Scientist: Which surface of the target does this nanobody cover?

Colleague: A mostly helical patch toward the C-terminal end of a LuxR-family bacterial regulatory protein from Nocardiaceae. All the structures and outcomes we discuss are computed predictions, not measurements.

Scientist: The target sequence is: MEFVQSTRMAPTCMAHVRGRRVNSRTPRLSAREIEVLLTWLRADSKQEVALELRVGVGTVNTHISRIRTKYINVGRPAPTKAALFARAIQDGHTTLDEW

The starting nanobody is: QVQLVESGGGLVQPGGSLRLSCAASGSVSSILLMGWYRQAPGEQRESVASMFNDGDTIYADSVKGRFTISRDNAKNTVALQMNSLKPEDTAVYYCHALDFGRRRAESYWGQGTQVTVSS

A model of the two together, with the target as the first chain:
């Protein structure tokens, strides 16, 4: 929730064409996708995520796969957990101070 | 285990420059990023600049345009060029490495180097 406020208005060049902004390469993740992502980045296994979020492991796998597809679609593939962590930091879904 | 050794702190006048350096050793193959944090007396430690192993960088808003992070890929070293220094940059600067192996992230810290900006 707070990530939205901290990333919203950093508009050094907000007058420029929106289609070329760096933010246009940031995939739109739902609140649930962000929750699953951040929970997984702190877990040793997807089974731990499933337990914590009270869903099936299949649901966790589906969300992670959807997140990865979204990153592929914007040309920023994240094929590993470490790559997803980097994306989460780069896109402001979490901050280095929290790790 | 990762060991971090930083150097380059000191006393400098406002408007001056310093360059910090940090070398990582030990189990360095899974380091995802290296960078710098700082902590002024009575304040929380804050991120200053970080560089991912693919070269992407993150800077705190307060240092953008004045500080530049760079990396020597072969030696697992990172440097922070600090230009146009201000009294509010006074702090202990810590080298930071984030190791993200197969499981969860783990942070490693240097012992810190003092940077003092005073006329």
């Amino acid at each position: 929730m707070e990530f939205v406020q901290s990333t919203r208005m950093a508009p050094t060049c907000m007058a420029h064409v929106r289609g070329r902004r760096v933010n246009s390469r940031t995939p739109r993740l739902s609140a649930r996708e962000i929750e699953v992502l951040l929970t997984w980045l702190r877990a040793d296994s997807k089974q731990e995520v499933a337990l914590e979020l009270r869903v099936g492991v299949g649901t966790v796998n589906t969300h992670i796969s959807r997140i990865r597809t979204k990153y592929i679609n914007v040309g920023r593939p994240a094929p590993t957990k470490a790559a997803l962590f980097a994306r989460a930091i780069q896109d402001g879904h979490t901050t280095l101070d929290e790790w | 285990q990762v060991q971090l050794v930083e150097s380059g702190g000191g006393l400098v006048q406002p408007g001056g420059s310093l360059r910090l350096s940090c070398a990582a050793s030990g189990s360095v193959s899974s380091i995802l990023l290296m960078g710098w944090y700082r902590q002024a007396p009575g304040e929380q430690r804050e991120s200053v600049a970080s560089m991912f192993n693919d070269g992407d960088t993150i800077y705190a808003d307060s240092v953008k345009g004045r500080f530049t992070i760079s990396r020597d890929n072969a030696k697992n070293t990172v440097a922070l060029q600090m230009n146009s220094l201000k009294p509010e940059d006074t702090a202990v600067y810590y080298c930071h490495a984030l190791d993200f192996g197969r499981r969860r992230a783990e942070s490693y810290w240097g012992q810190g180097t003092q940077v003092t900006v005073s006329s």

Is it correct that F100M is predicted to outperform this starting design?

Colleague: No, it is predicted to underperform. Phe100, in the binder's CDR3 loop, rests against the target's Lys81, Ala82 and Phe85. With methionine no reliable pose emerges, suggesting that a flexible chain cannot replace the flat ring.

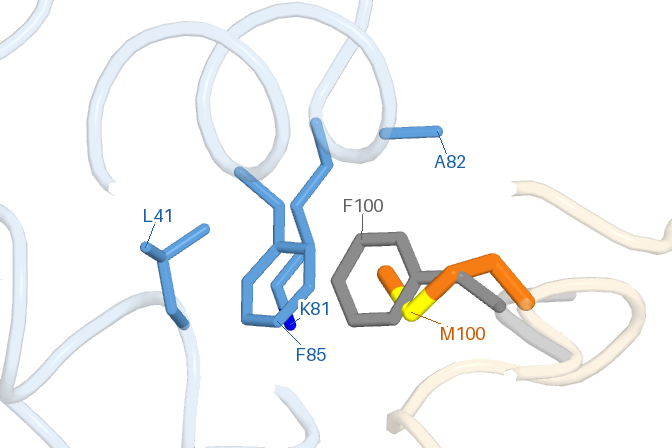
F100M laid onto the earlier pose near target Lys81, Ala82 and Phe85, with the old side chain gray, the new one orange and target residues blue. Here and below, any dashes link polar atoms that lie close in one sampled model; the text goes by what most predictions agree on, which may be fewer bonds.

Scientist: With R104K, would binding suffer?

Colleague: No, it is expected to hold steady. CDR3's Arg104 forms a salt bridge with target Asp44. Lysine keeps the charge but finds no lasting contact as the pose shifts, so that bridge seems dispensable. The starting design remains the current lead.

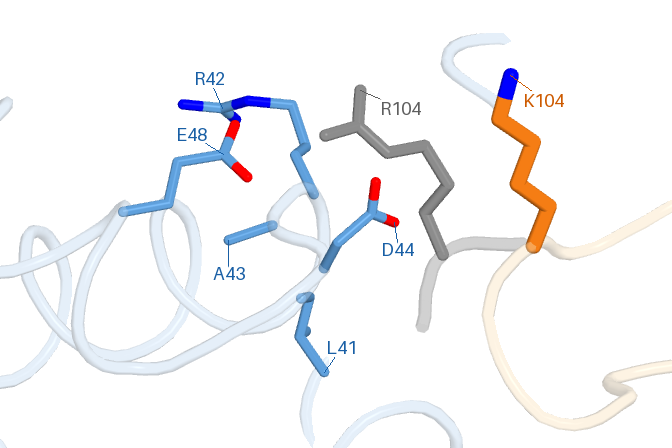
R104K beside target Asp44 and Glu48.

Scientist: In what direction, if any, would R104Y move binding?

Colleague: Downward, in the prediction. Tyrosine cannot form the salt bridge, and the binder has no dependable placement. Since lysine is tolerated, the likelier problem is the missing charge or the bulky ring.

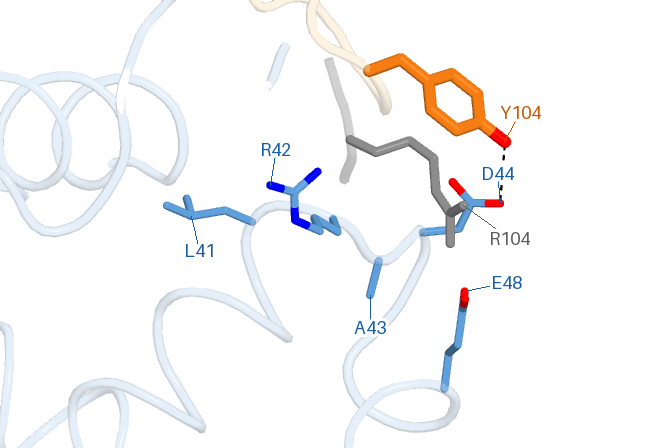
R104Y beside target Asp44 and Glu48.

Scientist: Would the L33S mutant lose grip?

Colleague: Yes, its modelled grip loosens. Leu33 in CDR1 lies against target Leu96. Small, polar serine probably cannot supply that hydrophobic contact, and no convincing pose appears.

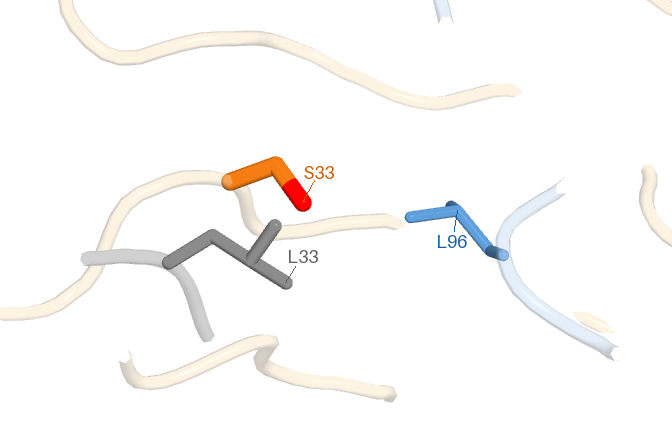
L33S beside target Leu96.

Scientist: Would R102N compromise the binder's hold?

Colleague: Unlikely; the predicted hold is about the same. Arg102 in CDR3 has no consistent partner, and asparagine only grazes target Asp44 in a shifted pose. Little is lost or gained, and the mutation is not kept.

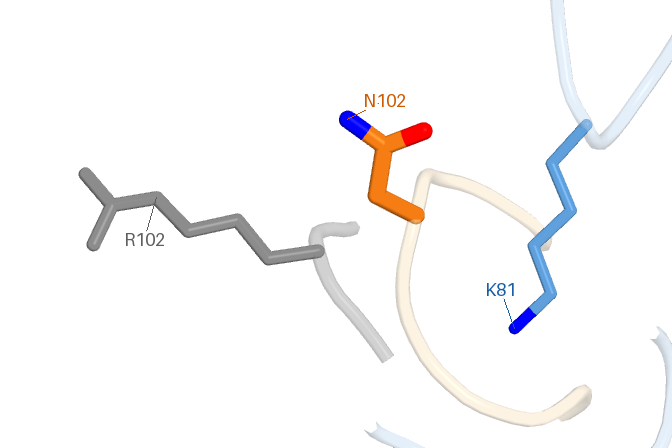
R102N with target Lys81.

Scientist: Could L98V boost binding?

Colleague: Yes, predicted binding improves, making this the current lead. Leu98 in CDR3 leans on target Phe85, whereas the shorter valine just brushes target Leu96. The binder repositions, and its framework Tyr37 gains a hydrogen bond to target Asp97. The benefit may come from that new seating more than from valine's own contact.

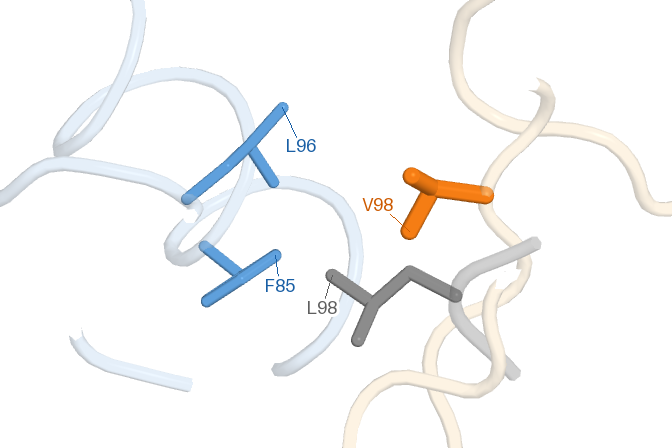
L98V with target Phe85 and Leu96.

Scientist: Is it fair to say that S107N outperforms the current lead?

Colleague: Yes, it is predicted to, and it is carried forward with L98V. CDR3's Ser107 has no stable contact, but asparagine hydrogen-bonds to the backbone of target Trp99, plausibly because its amide reaches farther. The binder's Phe100 also picks up target Leu41.

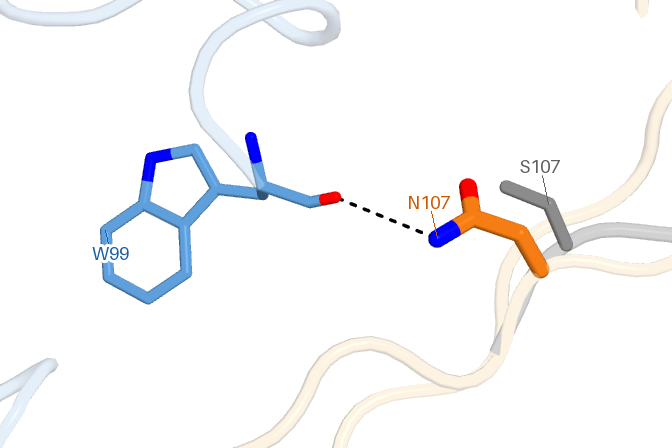
S107N beside target Trp99.

Scientist: If L33M were made, would binding suffer?

Colleague: Yes, computed binding suffers. Methionine meets target Leu96 just as leucine does, so the contacts don't explain the drop. Its greater flexibility might carry a cost.

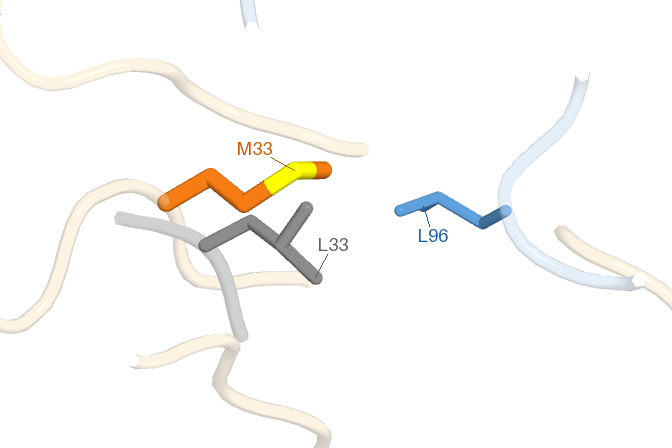
L33M beside target Leu96.

Scientist: Which way, if any, would I58S move binding?

Colleague: Sharply downward, by prediction. Ile58 in CDR2 only skims target Ile89 and Gln90. Serine loses even that, and the pose shifts, bringing binder Val98 against target Leu96. Such light contacts hardly explain so large a loss; perhaps isoleucine also supports its own loop.

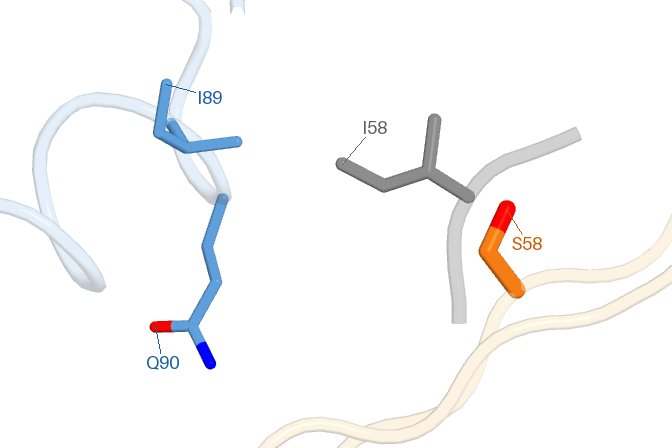
I58S near target Ile89 and Gln90.

Scientist: Would D54Y loosen the grip?

Colleague: Yes, the predicted grip loosens greatly. In the current lead, CDR2's Asp54 makes a salt bridge with target Arg87 and a hydrogen bond with target Gln90. Tyrosine yields no trustworthy pose, probably because a large neutral ring cannot stand in for a compact carboxylate.

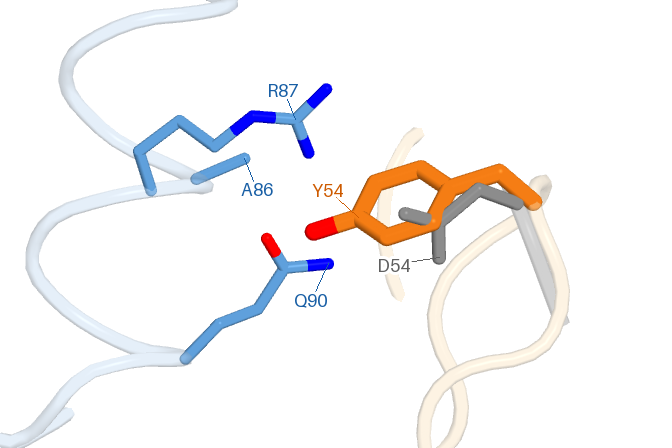
D54Y laid onto the earlier pose, with target Ala86, Arg87 and Gln90.

Scientist: Is F52W likely to compromise the hold?

Colleague: Yes, severely, as modelled. Phe52 in CDR2 sits on the target helix at Ala86, Ile89 and Gln90. Tryptophan is also aromatic, yet leaves the binder's placement uncertain. Its double ring may be too large for the space.

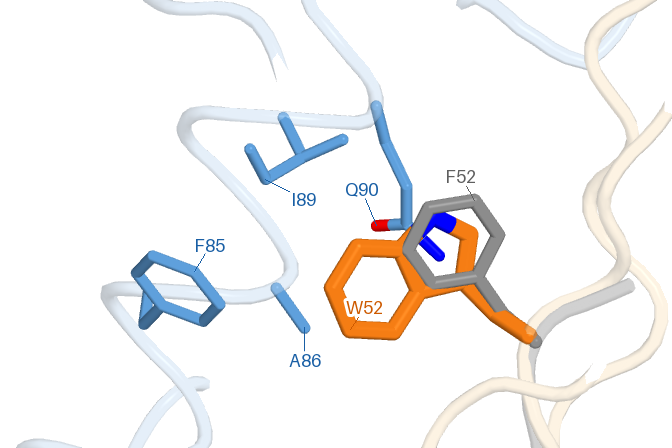
F52W laid onto the earlier pose, with target Ala86, Ile89 and Gln90.

Scientist: Could N107Y strengthen binding?

Colleague: No, expected binding falls steeply. The binder gives up the amide that bonds to the backbone of target Trp99, and no clear pose remains. Both serine and asparagine fit here, so tyrosine may be too bulky.

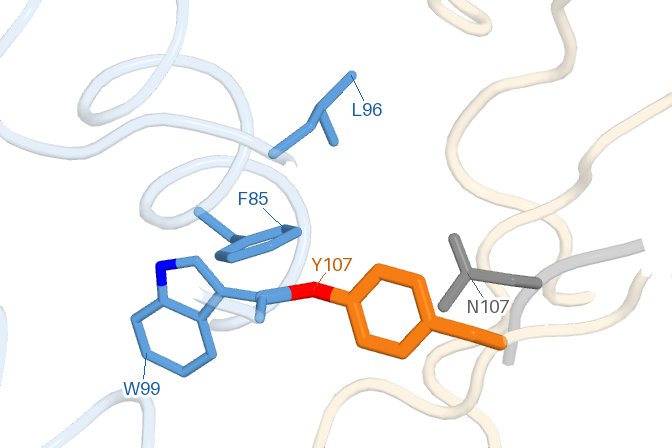
N107Y with target Phe85, Leu96 and Trp99.

Scientist: Would it be accurate to say F100L beats the current lead?

Colleague: No, it is predicted to fall far short. The binder's Phe100 now touches target Leu41, Lys81, Ala82, Phe85 and Trp99. Leucine, like methionine, gives no reliable pose, suggesting that this site needs the ring's size and shape as well as its hydrophobicity.

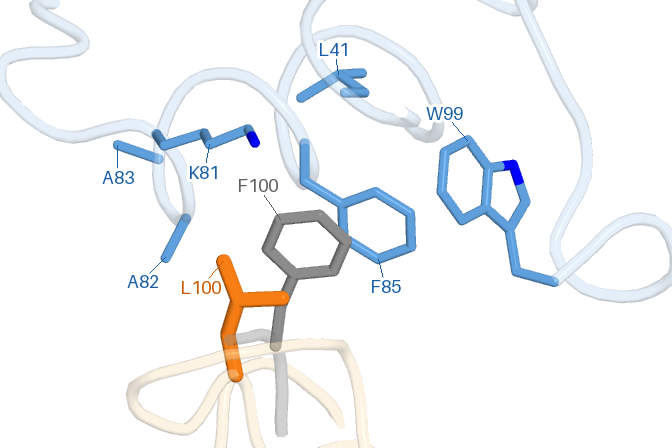
F100L laid onto the earlier pose, among target Leu41, Lys81, Ala82, Phe85 and Trp99.

Scientist: Would binding suffer with D54W?

Colleague: Yes, heavily, in the prediction. Tryptophan trades aspartate's bonds to target Arg87 and Gln90 for contact with target Ala86. The pose moves, and binder Tyr37 reaches target Leu96, but binder Arg102 loses a backbone hydrogen bond to target Lys81, and binder Arg103 leaves target Arg42 and Ala43. As with tyrosine, an aromatic surface seems a poor exchange for matched polar contacts.

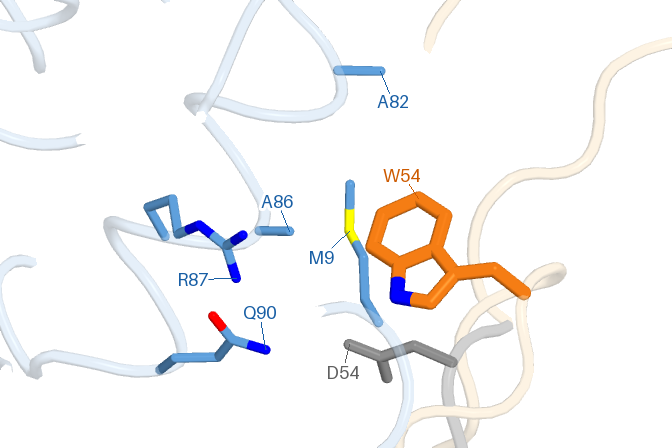
D54W with target Ala86, Arg87 and Gln90.

Scientist: Where, if anywhere, would F52Q take binding?

Colleague: Far downward, as computed. Glutamine replaces the ring covering target Ala86, Ile89 and Gln90 with a polar amide, and no credible pose results. Taken with tryptophan, this suggests that both size and nonpolar character matter.

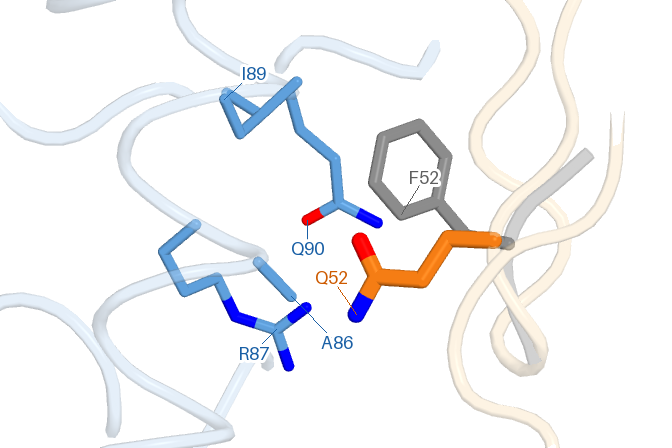
F52Q laid onto the earlier pose, with target Ala86, Ile89 and Gln90.

Scientist: Would the L33Q mutant lose grip?

Colleague: Yes, its expected grip is much looser. With glutamine in place of the leucine facing target Leu96, the binder cannot be placed with confidence. Serine, methionine and glutamine all trail leucine, so a branched hydrophobic chain seems to fit best.

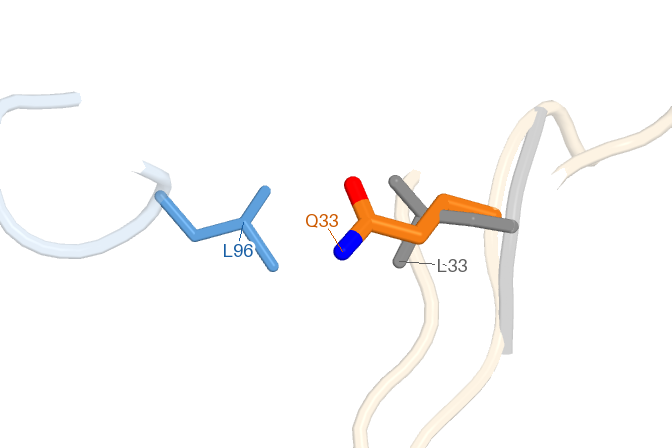
L33Q laid onto the earlier pose, beside target Leu96.

Scientist: Would R103D compromise the hold?

Colleague: Unlikely; the predicted hold tightens, and this mutant becomes the current lead. CDR3's Arg103 lies along target Arg42, Ala43 and Asp44, forming a salt bridge with the last. In a shifted pose, aspartate instead nestles against target Lys81 and makes a backbone hydrogen bond to it. Binder Arg102 loses its own bond to that lysine, and binder Phe100 lets go of target Leu41 and Trp99. A negative charge may suit the neighbourhood of target Lys81 and Arg42, though the contacts alone don't explain the net gain.

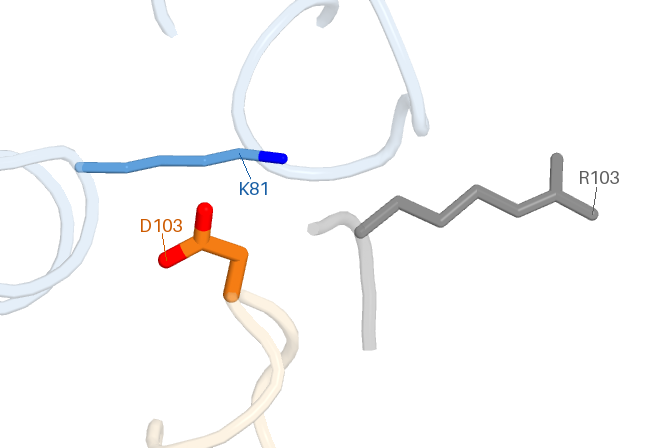
R103D beside target Lys81, with the old binder laid onto the new pose.

Scientist: Could L32A boost binding?

Colleague: No, it reduces predicted binding. Leu32 in CDR1 spans target Ala82, Phe85 and Ala86, while alanine reaches only the first. As the pose shifts, binder Val98, Phe100 and Asp103 gain contact with target Phe85, Leu41 and Asp44, respectively. Binder Asp56, Ile58 and Asp103 likewise lose their packing against target Gln90, Ile89 and Lys81. Leucine's bulk probably helps seat the binder along the helix.

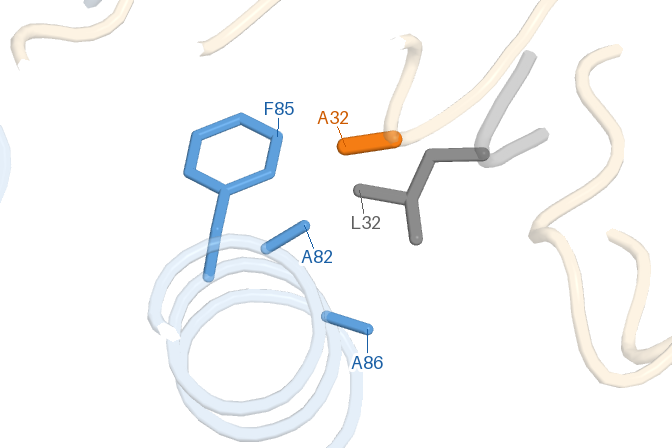
L32A with target Ala82, Phe85 and Ala86.

Scientist: Which design comes out best overall?

Colleague: L98V+S107N+R103D, which has a confidently modelled interface and is predicted to bind far better than the start. Its sequence is: QVQLVESGGGLVQPGGSLRLSCAASGSVSSILLMGWYRQAPGEQRESVASMFNDGDTIYADSVKGRFTISRDNAKNTVALQMNSLKPEDTAVYYCHAVDFGRDRAENYWGQGTQVTVSS

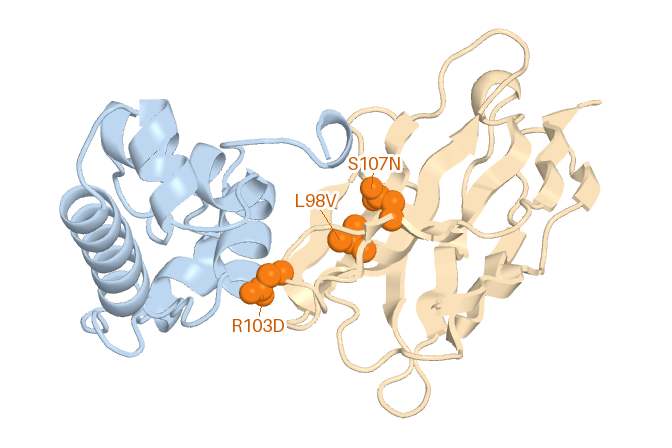
The final complex, with the target pale blue, the binder pale orange and the side chains changed by L98V+S107N+R103D as orange spheres.

Scientist: So what does this target want from a binder?

Colleague: The predictions favor closely fitted hydrophobic side chains on its helices. That means binder Phe100 over target Lys81, Ala82 and Phe85, with binder Leu32 alongside, binder Phe52 and Ile58 around target Ile89, and binder Leu33 against target Leu96.

Around that core, they favor matched polar groups: binder Asp54 for target Arg87 and Gln90, binder Asn107 for the backbone of target Trp99, and binder Asp103 beside target Lys81. The smaller valine at binder position 98 appears to let framework Tyr37 reach target Asp97, and either arginine or lysine serves at binder position 104.

On the binder, the predictions argue against large aromatics at 54, 104 and 107, against small or polar replacements for the core's hydrophobic residues, and against assuming that a similar side chain can replace Leu33, Phe52 or Phe100.